# Reviewing a nanobody interface with the Opy1 PH domain

Target, the pleckstrin homology (PH) domain of Opy1 from Schizosaccharomyces pombe: RVLKSGWLIKKGHATSTKKQLWAVLRRDQLSFYKDEKEYKTKFIFPTQDISAVAYYKEKSPKTFFLYLNEKIIRLIATSNEDAEEWVHVLRSTTG

Starting nanobody: QVQLVESGGGLVQAGDSLRLSCAASGRTSSNANMGWFRQALGKEREFVAVISLSSGNTYYTDSVKGRFTISRDNAKNTVYLQMNSLKPEDTAVYYCARLDFEPKPFAVFDELYLYWGQGTQVTVSS

Predicted structure:
């Protein structure tokens, strides 16, 4: 069962590294695909590996952060509302 | 509640070394990460290096690995960035930043840092 899906930009800490990915959240995993057809998985994370979801809407209202075991991932949603929905559903799934 | 003051910037030639300092004042503790970011003219601010004040563990962006070293002196509430083998592309304003907790993976994004210095200019001529 898909809890939420949509386009997210994964932006690394070097400013030239951006990837637009189709993200799909299920209860047990968060998957990133090349496109919405979901044939080619680029990244996949168990939701139990997400220890925190950080969101600083006053500073960056489309951007949120996932704290994983070995790294922090910066994700940019298509709108402020989409970012808020992602943060809400991720916190509900991983909390 | 924490103030950060950078120093040590200047004009140097390619291949030279330079050491930046960041002195923290106010309510400080060793349960913190401190790091360096830099911003070249016309570019976004980018991560350079970070150190955990409690453990001394460090992390560097790839372009400075082997050339830059971040270190700390907790007794002086100061962190340093030793910059060796400087290149013209290292030219930027260097900012010190502080986060009053220590996330397990290092915080490499500037949005995660609460306190910032005013920056110090480093210019590397060819």
């Amino acid at each position: 069962r898909v809890l939420k899906s949509g386009w997210l930009i994964k932006k690394g800490h070097a400013t030239s590294t951006k990837k637009q990915l189709w993200a799909v959240l299920r209860r047990d995993q968060l998957s990133f695909y090349k496109d919405e057809k979901e044939y080619k998985t680029k990244f996949i994370f168990p939701t139990q590996d997400i220890s925190a979801v950080a969101y600083y809407k006053e500073k960056s209202p489309k951007t949120f952060f996932l704290y994983l075991n070995e790294k922090i991932i910066r994700l940019i949603a298509t709108s402020n509302e989409d970012a808020e929905e992602w943060v809400h559903v991720l916190r509900s799934t991983t909390g | 509640q924490v103030q950060l003051v950078e120093s040590g910037g200047g004009l140097v030639q390619a291949g030279d070394s330079l050491r930046l300092s960041c002195a923290a004042s106010g309510r400080t503790s060793s349960n913190a990460n401190m790091g360096w970011f830099r911003q070249a003219l016309g570019k976004e601010r980018e991560f350079v290096a970070v150190i955990s004040l409690s453990s001394g563990n460090t992390y560097y962006t790839d372009s400075v690995k082997g050339r830059f070293t971040i270190s700390r002196d907790n007794a002086k509430n100061t962190v340093y960035l030793q910059m060796n083998s400087l290149k013209p592309e290292d030219t930027a304003v260097y900012y010190c930043a502080r986060l009053d907790f220590e996330p397990k993976p290092f915080a490499v994004f500037d949005e995660l840092y609460l306190y910032w210095g005013q920056g110090t200019q480093v210019t590397v001529s060819s």

Numbering runs sequentially along each chain, with no antibody scheme. The target site combines strand residues, including Phe65, Tyr67, Ile72 and Arg74, with loop residues such as His13, Tyr56 and Lys59. The binder covers it mainly with CDR3, while its framework Phe47 rests against target His13 and its Glu44 pairs with target Lys11.

All structures and binding effects here come from prediction, not from experiment. Each round modifies the incumbent, the best design so far, and is compared with it.

## 1. L112M

L112M ranks better and becomes the incumbent. In CDR3, Leu112 lies against target Tyr56, Phe65 and Ile72. Methionine keeps those partners and also reaches Tyr67. Its longer, unbranched side chain probably adapts better to this largely aromatic patch.

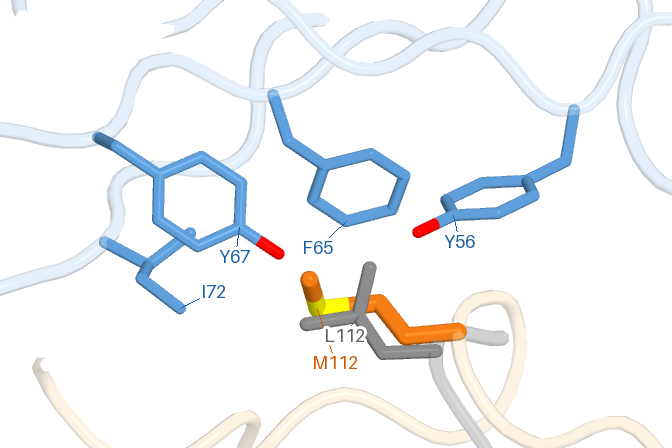
L112M beside target Tyr56, Phe65, Tyr67 and Ile72, with the old side chain gray, the new one orange and target residues blue. Throughout, dashed lines are the polar contacts of just the one model drawn; the discussion ignores those that don't recur across predictions.

## 2. F101G + E102D + V108Y + L114N

With F101G + E102D + V108Y + L114N, predicted affinity increases, and all four CDR3 replacements carry forward. Val108 contacts only target His13, whereas Tyr108 also lies against Ile72 and hydrogen-bonds to its backbone. Gly101 gives up a faint contact with target Tyr67, position 102 stays off the target, and position 114 still grazes Lys59.

Nearby, binder Pro105 gains target Tyr67, and the backbone of binder Glu111 bonds to target Lys59. The tyrosine is the most visible explanation, though this round cannot isolate it.

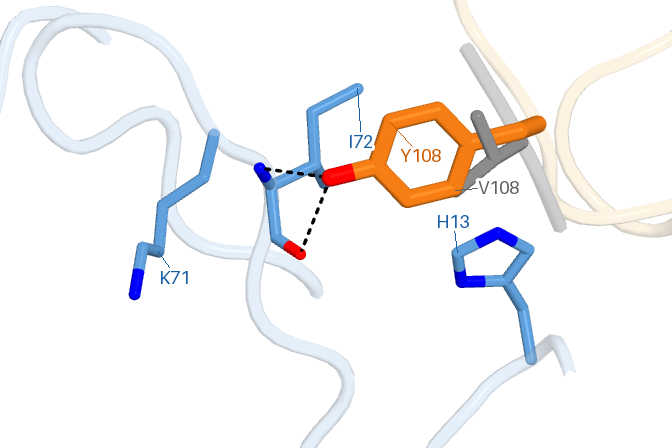
V108Y with target His13, Lys71 and Ile72.

## 3. F109L + D110G

F109L + D110G ranks far worse and is dropped. The model finds no reliable pose, so only the old contacts offer clues. Binder Phe109 sits centrally among target His13, Phe65, Ile72 and Arg74, while Asp110 only brushes Lys59 and Arg74. Leucine may fill the ring's space poorly, or glycine may loosen the loop.

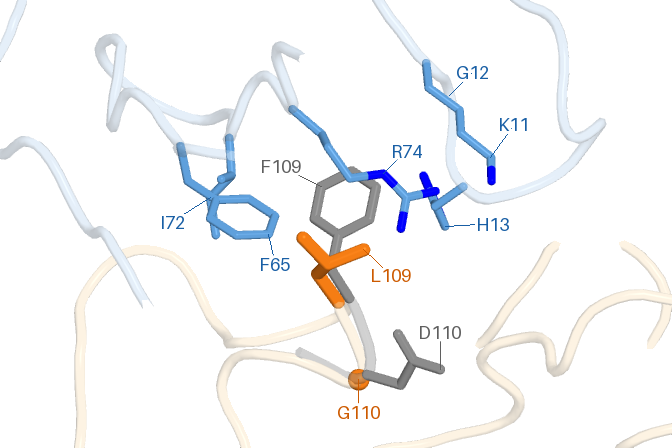
F109L + D110G overlaid on the incumbent's pose, near target His13, Phe65, Ile72 and Arg74.

## 4. Y108T + Y113W

Y108T + Y113W is predicted to be very harmful and is not kept. Its placement on the target is uncertain. Threonine is probably too short to span target His13 and Ile72 as Tyr108 does. Binder Tyr113 bonds to target Lys59 through its backbone, which tryptophan could also do, although the larger ring might disturb CDR3.

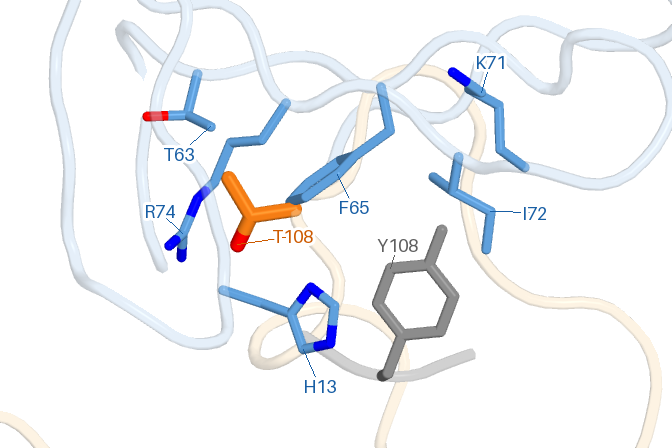
Y108T overlaid on the incumbent's pose, near target His13, Phe65, Ile72 and Arg74.

## 5. Y108G

Y108G ranks far worse, so tyrosine stays. This lone replacement leaves no dependable pose. Glycine removes both the ring that lies against target His13 and Ile72 and the hydroxyl available to the Ile72 backbone. It also adds flexibility, so packing, hydrogen bonding and loop shape may all suffer.

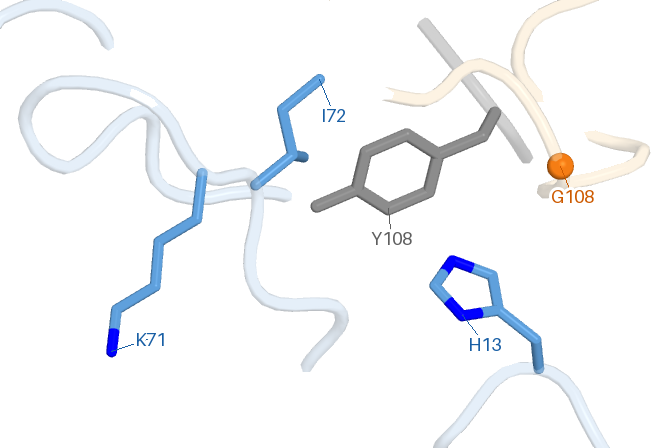
Y108G with target His13, Lys71 and Ile72.

## 6. N33L + F106L

The predicted effect of N33L + F106L is positive, and the pair joins the incumbent. Position 33 in CDR1 has no lasting target contact with either side chain, and position 106 in CDR3 only skims target Ile72 before and after. The contacts do not explain the gain, which might arise within the binder's loops.

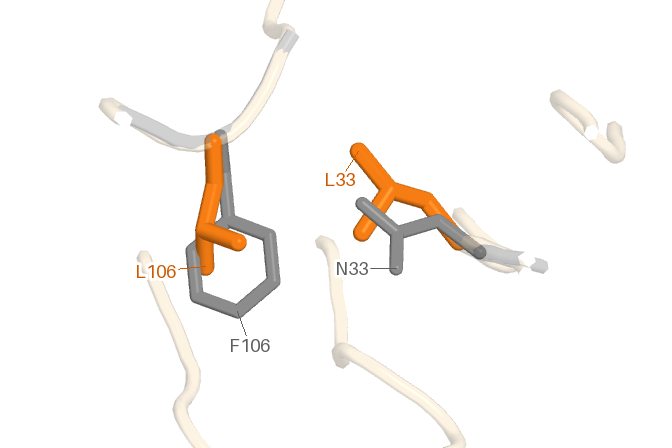
F106L and N33L, with no target residue near enough to be drawn.

## 7. D110W

D110W is predicted to impair binding and is set aside. In the current incumbent, Asp110 forms a salt bridge with target Arg74. Tryptophan loses it and leans on target Lys59 instead. Binder Glu111 gains contacts with target Tyr56 and Ser60, but Tyr108 loses its packing and hydrogen bond with Ile72, and Met112 loses Tyr67. The new contacts apparently fail to repay the lost charge pair and hydrophobic fit.

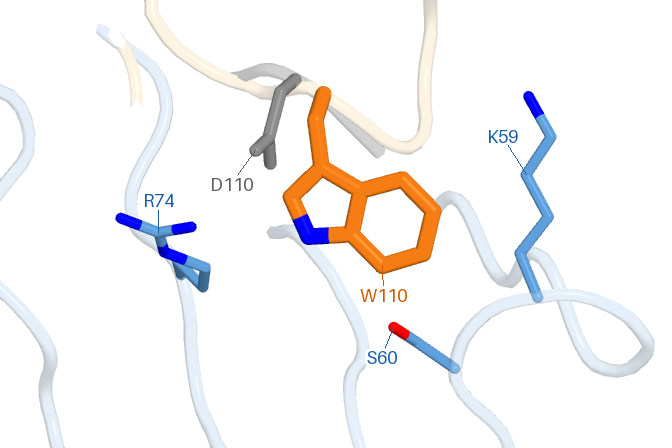
D110W with target Lys59, Ser60 and Arg74.

## 8. N31T + D102E + Y108V + N114D

N31T + D102E + Y108V + N114D ranks far worse and is discarded. Binder position 31, in CDR1, and position 102 remain off the target, and position 114 still grazes target Lys59. Val108 keeps target His13 but loses both interactions with Ile72, while binder Pro105 loses Tyr67. This undoes much of what appears in round 2 and points to the tyrosine again, though the other replacements may contribute.

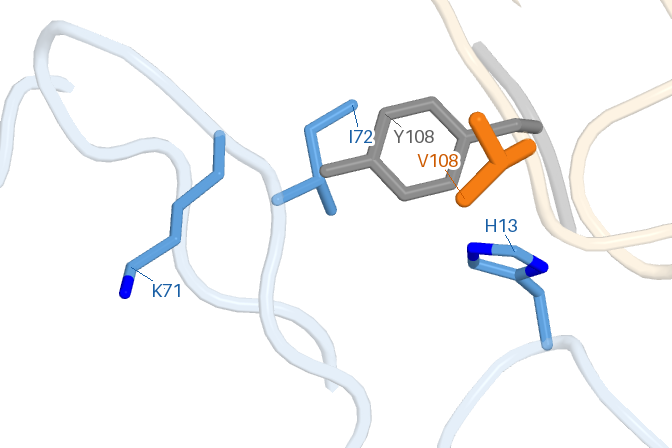
Y108V with target His13, Lys71 and Ile72.

## 9. P105M + M112F

Predicted affinity decreases sharply with P105M + M112F, and the incumbent stands. No convincing pose emerges. Binder Pro105 nestles against target Tyr67, Glu70, Lys71 and Ile72, and its ring restrains CDR3 in a way methionine cannot. At position 112, rigid phenylalanine may crowd the aromatic patch that methionine fits. Either could account for the loss.

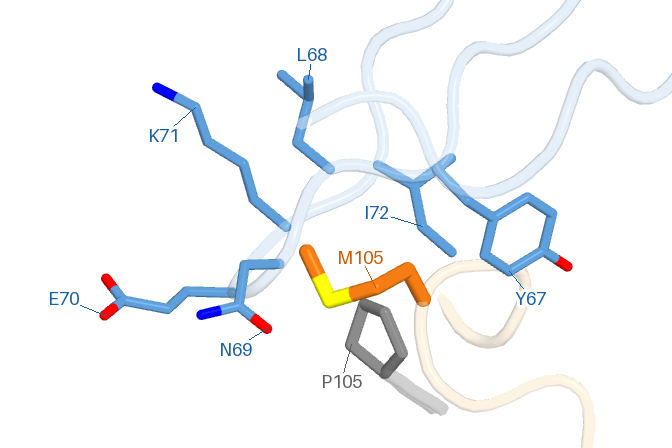
P105M overlaid on the incumbent's pose, beside target Tyr67, Glu70, Lys71 and Ile72.

## 10. P105N + L106K + E111W + N114Q

P105N + L106K + E111W + N114Q ranks far worse and is rejected. The complex cannot be modelled with confidence. Binder Glu111 lies against target Phe65 and forms a salt bridge with Arg74, so tryptophan trades a complementary charge for bulk. Asparagine removes the proline's restraint and nonpolar surface. Positions 106 and 114 have only marginal contacts to lose, but their share is unknown.

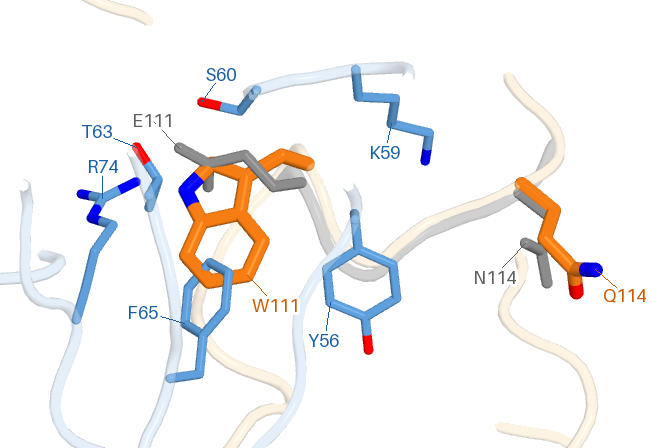
E111W and N114Q overlaid on the incumbent's pose, near target Lys59, Phe65 and Arg74.

## 11. P105V + Y108F + D110Y + E111L

The predicted effect of P105V + Y108F + D110Y + E111L is strongly negative, and none is retained. There is no trustworthy pose. The binder loses both acids that pair with target Arg74, the hydroxyl that can bond to the Ile72 backbone, and the proline beside Tyr67. Added hydrophobicity seems a poor substitute, but the individual costs cannot be separated.

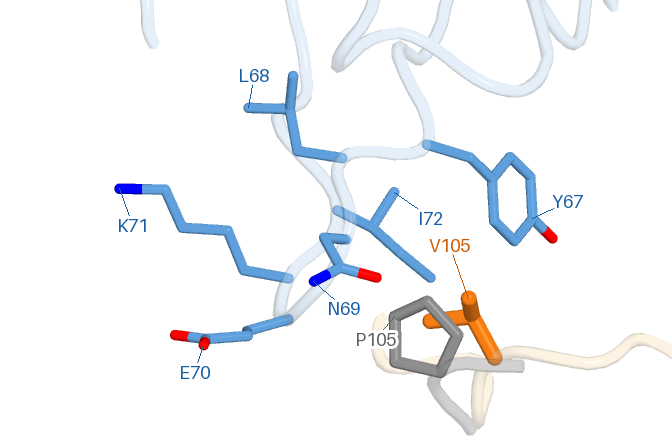
P105V overlaid on the incumbent's pose, beside target Tyr67, Glu70, Lys71 and Ile72.

## 12. L106F + Y108F + E111D + M112A

L106F + Y108F + E111D + M112A is predicted to impair binding severely and goes no further. Its binding geometry is unresolved. Asp111 keeps the charge but may fall short of target Arg74, and Ala112 offers little to the patch around target Phe65. Position 108 again lacks its hydroxyl, and the peripheral position 106 regains its ring. Individually modest changes may add up here.

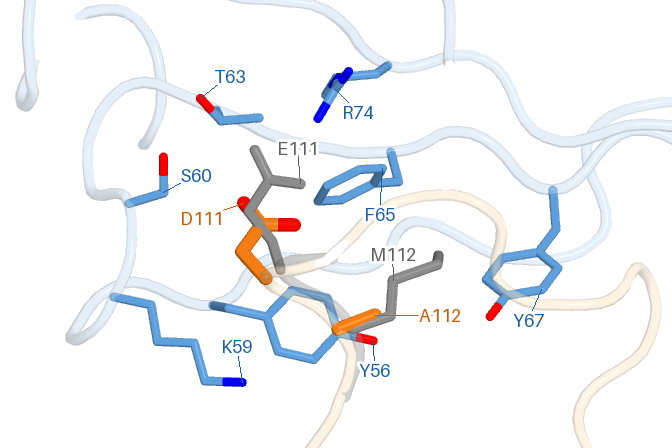
E111D and M112A overlaid on the incumbent's pose, near target Tyr56, Phe65, Tyr67 and Arg74.

## 13. Y59R + D110K

Y59R + D110K ranks worse and is not adopted. In the incumbent, CDR2 Tyr59 rests against target His13, which arginine hardly reaches. Lys110 loses the salt bridge to target Arg74 and finds no stable partner. Positive charge plausibly suits this basic surface poorly, though the lost ring could matter as much.

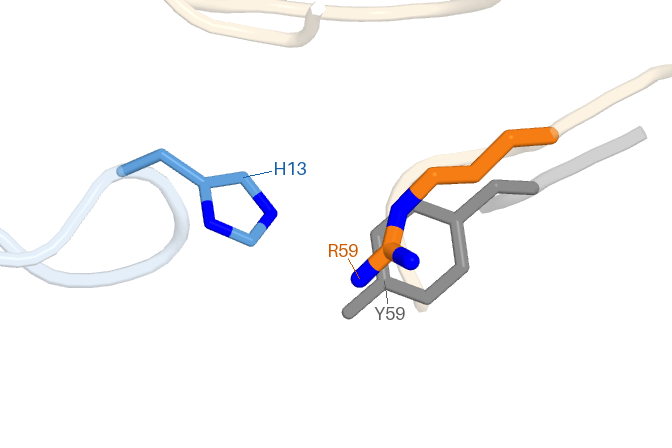
Y59R with target His13.

## 14. G101F + L106F

G101F + L106F ranks far worse, leaving the incumbent unchanged. Both CDR3 positions return to their starting residues. Position 101 stays clear of the target and position 106 still skims target Ile72, so contacts offer no explanation. Together with rounds 2 and 6, this suggests that smaller residues favor a useful loop shape, although neither position is tested alone.

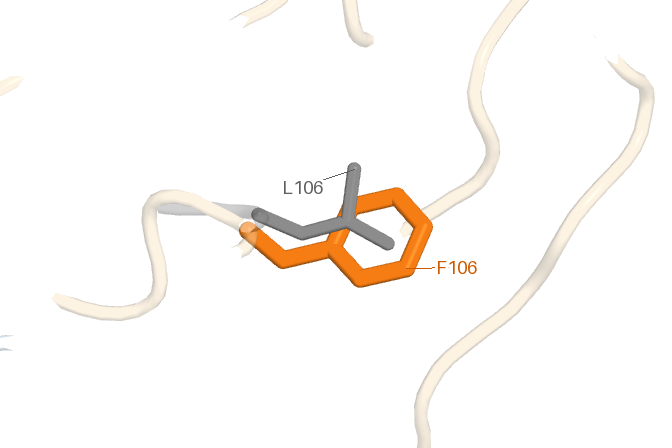
L106F, with no target residue near enough to be drawn.

## 15. Y108S

Y108S is predicted to be very harmful and is dropped. The model cannot place this variant reliably. Serine keeps a hydroxyl but lacks the ring that covers target His13 and Ile72 and carries that group out to the Ile72 backbone. A hydroxyl without the reach and packing appears insufficient.

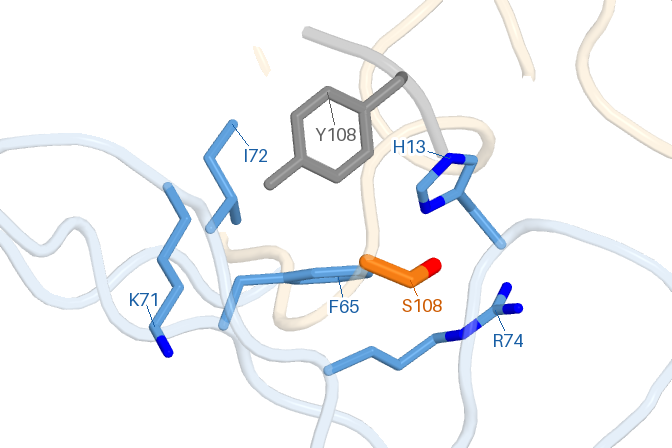
Y108S overlaid on the incumbent's pose, near target His13, Phe65, Ile72 and Arg74.

## 16. A107L + Y108T

With A107L + Y108T, predicted affinity decreases greatly, and the incumbent remains. The pose is again uncertain. Binder Ala107 only brushes target Ile72, and enlarging it to leucine does not make up for the neighboring threonine. The loss fits the other small residues tried at 108, though leucine may carry its own cost.

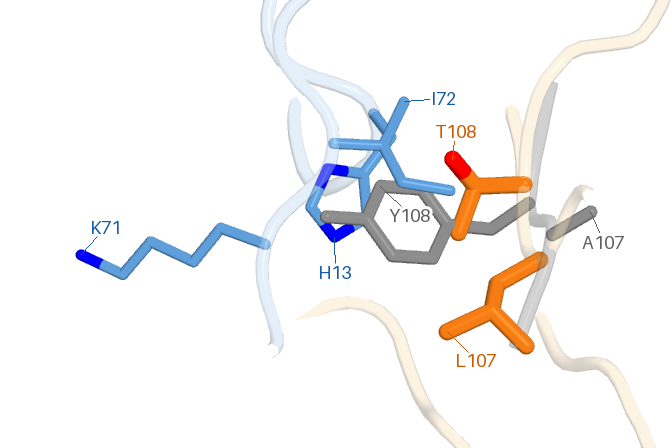
Y108T and A107L with target His13, Lys71 and Ile72.

## The resulting design

The best design is the one from round 6: QVQLVESGGGLVQAGDSLRLSCAASGRTSSNALMGWFRQALGKEREFVAVISLSSGNTYYTDSVKGRFTISRDNAKNTVYLQMNSLKPEDTAVYYCARLDGDPKPLAYFDEMYNYWGQGTQVTVSS

It carries N33L + F101G + E102D + F106L + V108Y + L112M + L114N, ranks far better than the start, and has a confidently predicted interface.

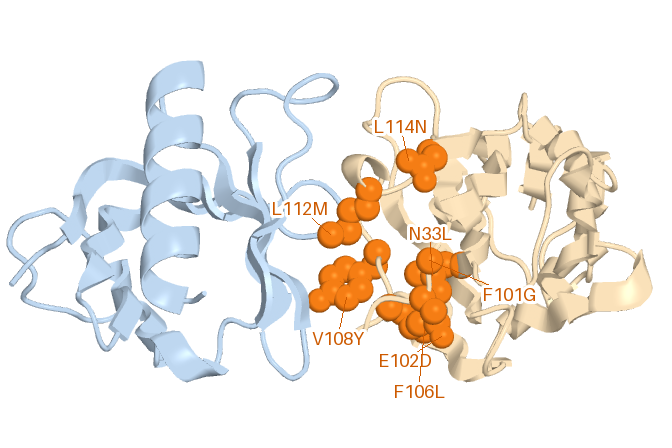
The whole final complex, with the target pale blue, the binder pale orange and side chains that differ from the start as orange spheres.

## What this target wants

The predictions favor a CDR3 that covers the hydrophobic strand surface. Binder position 108 prefers tyrosine, which spans target His13 and Ile72 and bonds to the Ile72 backbone. Position 112 prefers flexible methionine to leucine against target Tyr56, Phe65, Tyr67 and Ile72. Binder Pro105 and Phe109 also look worth keeping, although they are only replaced in combinations.

Around that core, the modelled interface pairs binder Asp110 and Glu111 with target Arg74, and binder Glu44 with target Lys11. The backbone at binder positions 111 and 113 holds target Lys59. Binder Phe47 and Tyr59 flank target His13, and binder Pro103 meets target Tyr67.

The predictions argue against small residues at binder position 108, against giving up the acids facing target Arg74, and against restoring phenylalanine at both 101 and 106, even though those two positions hardly meet the target.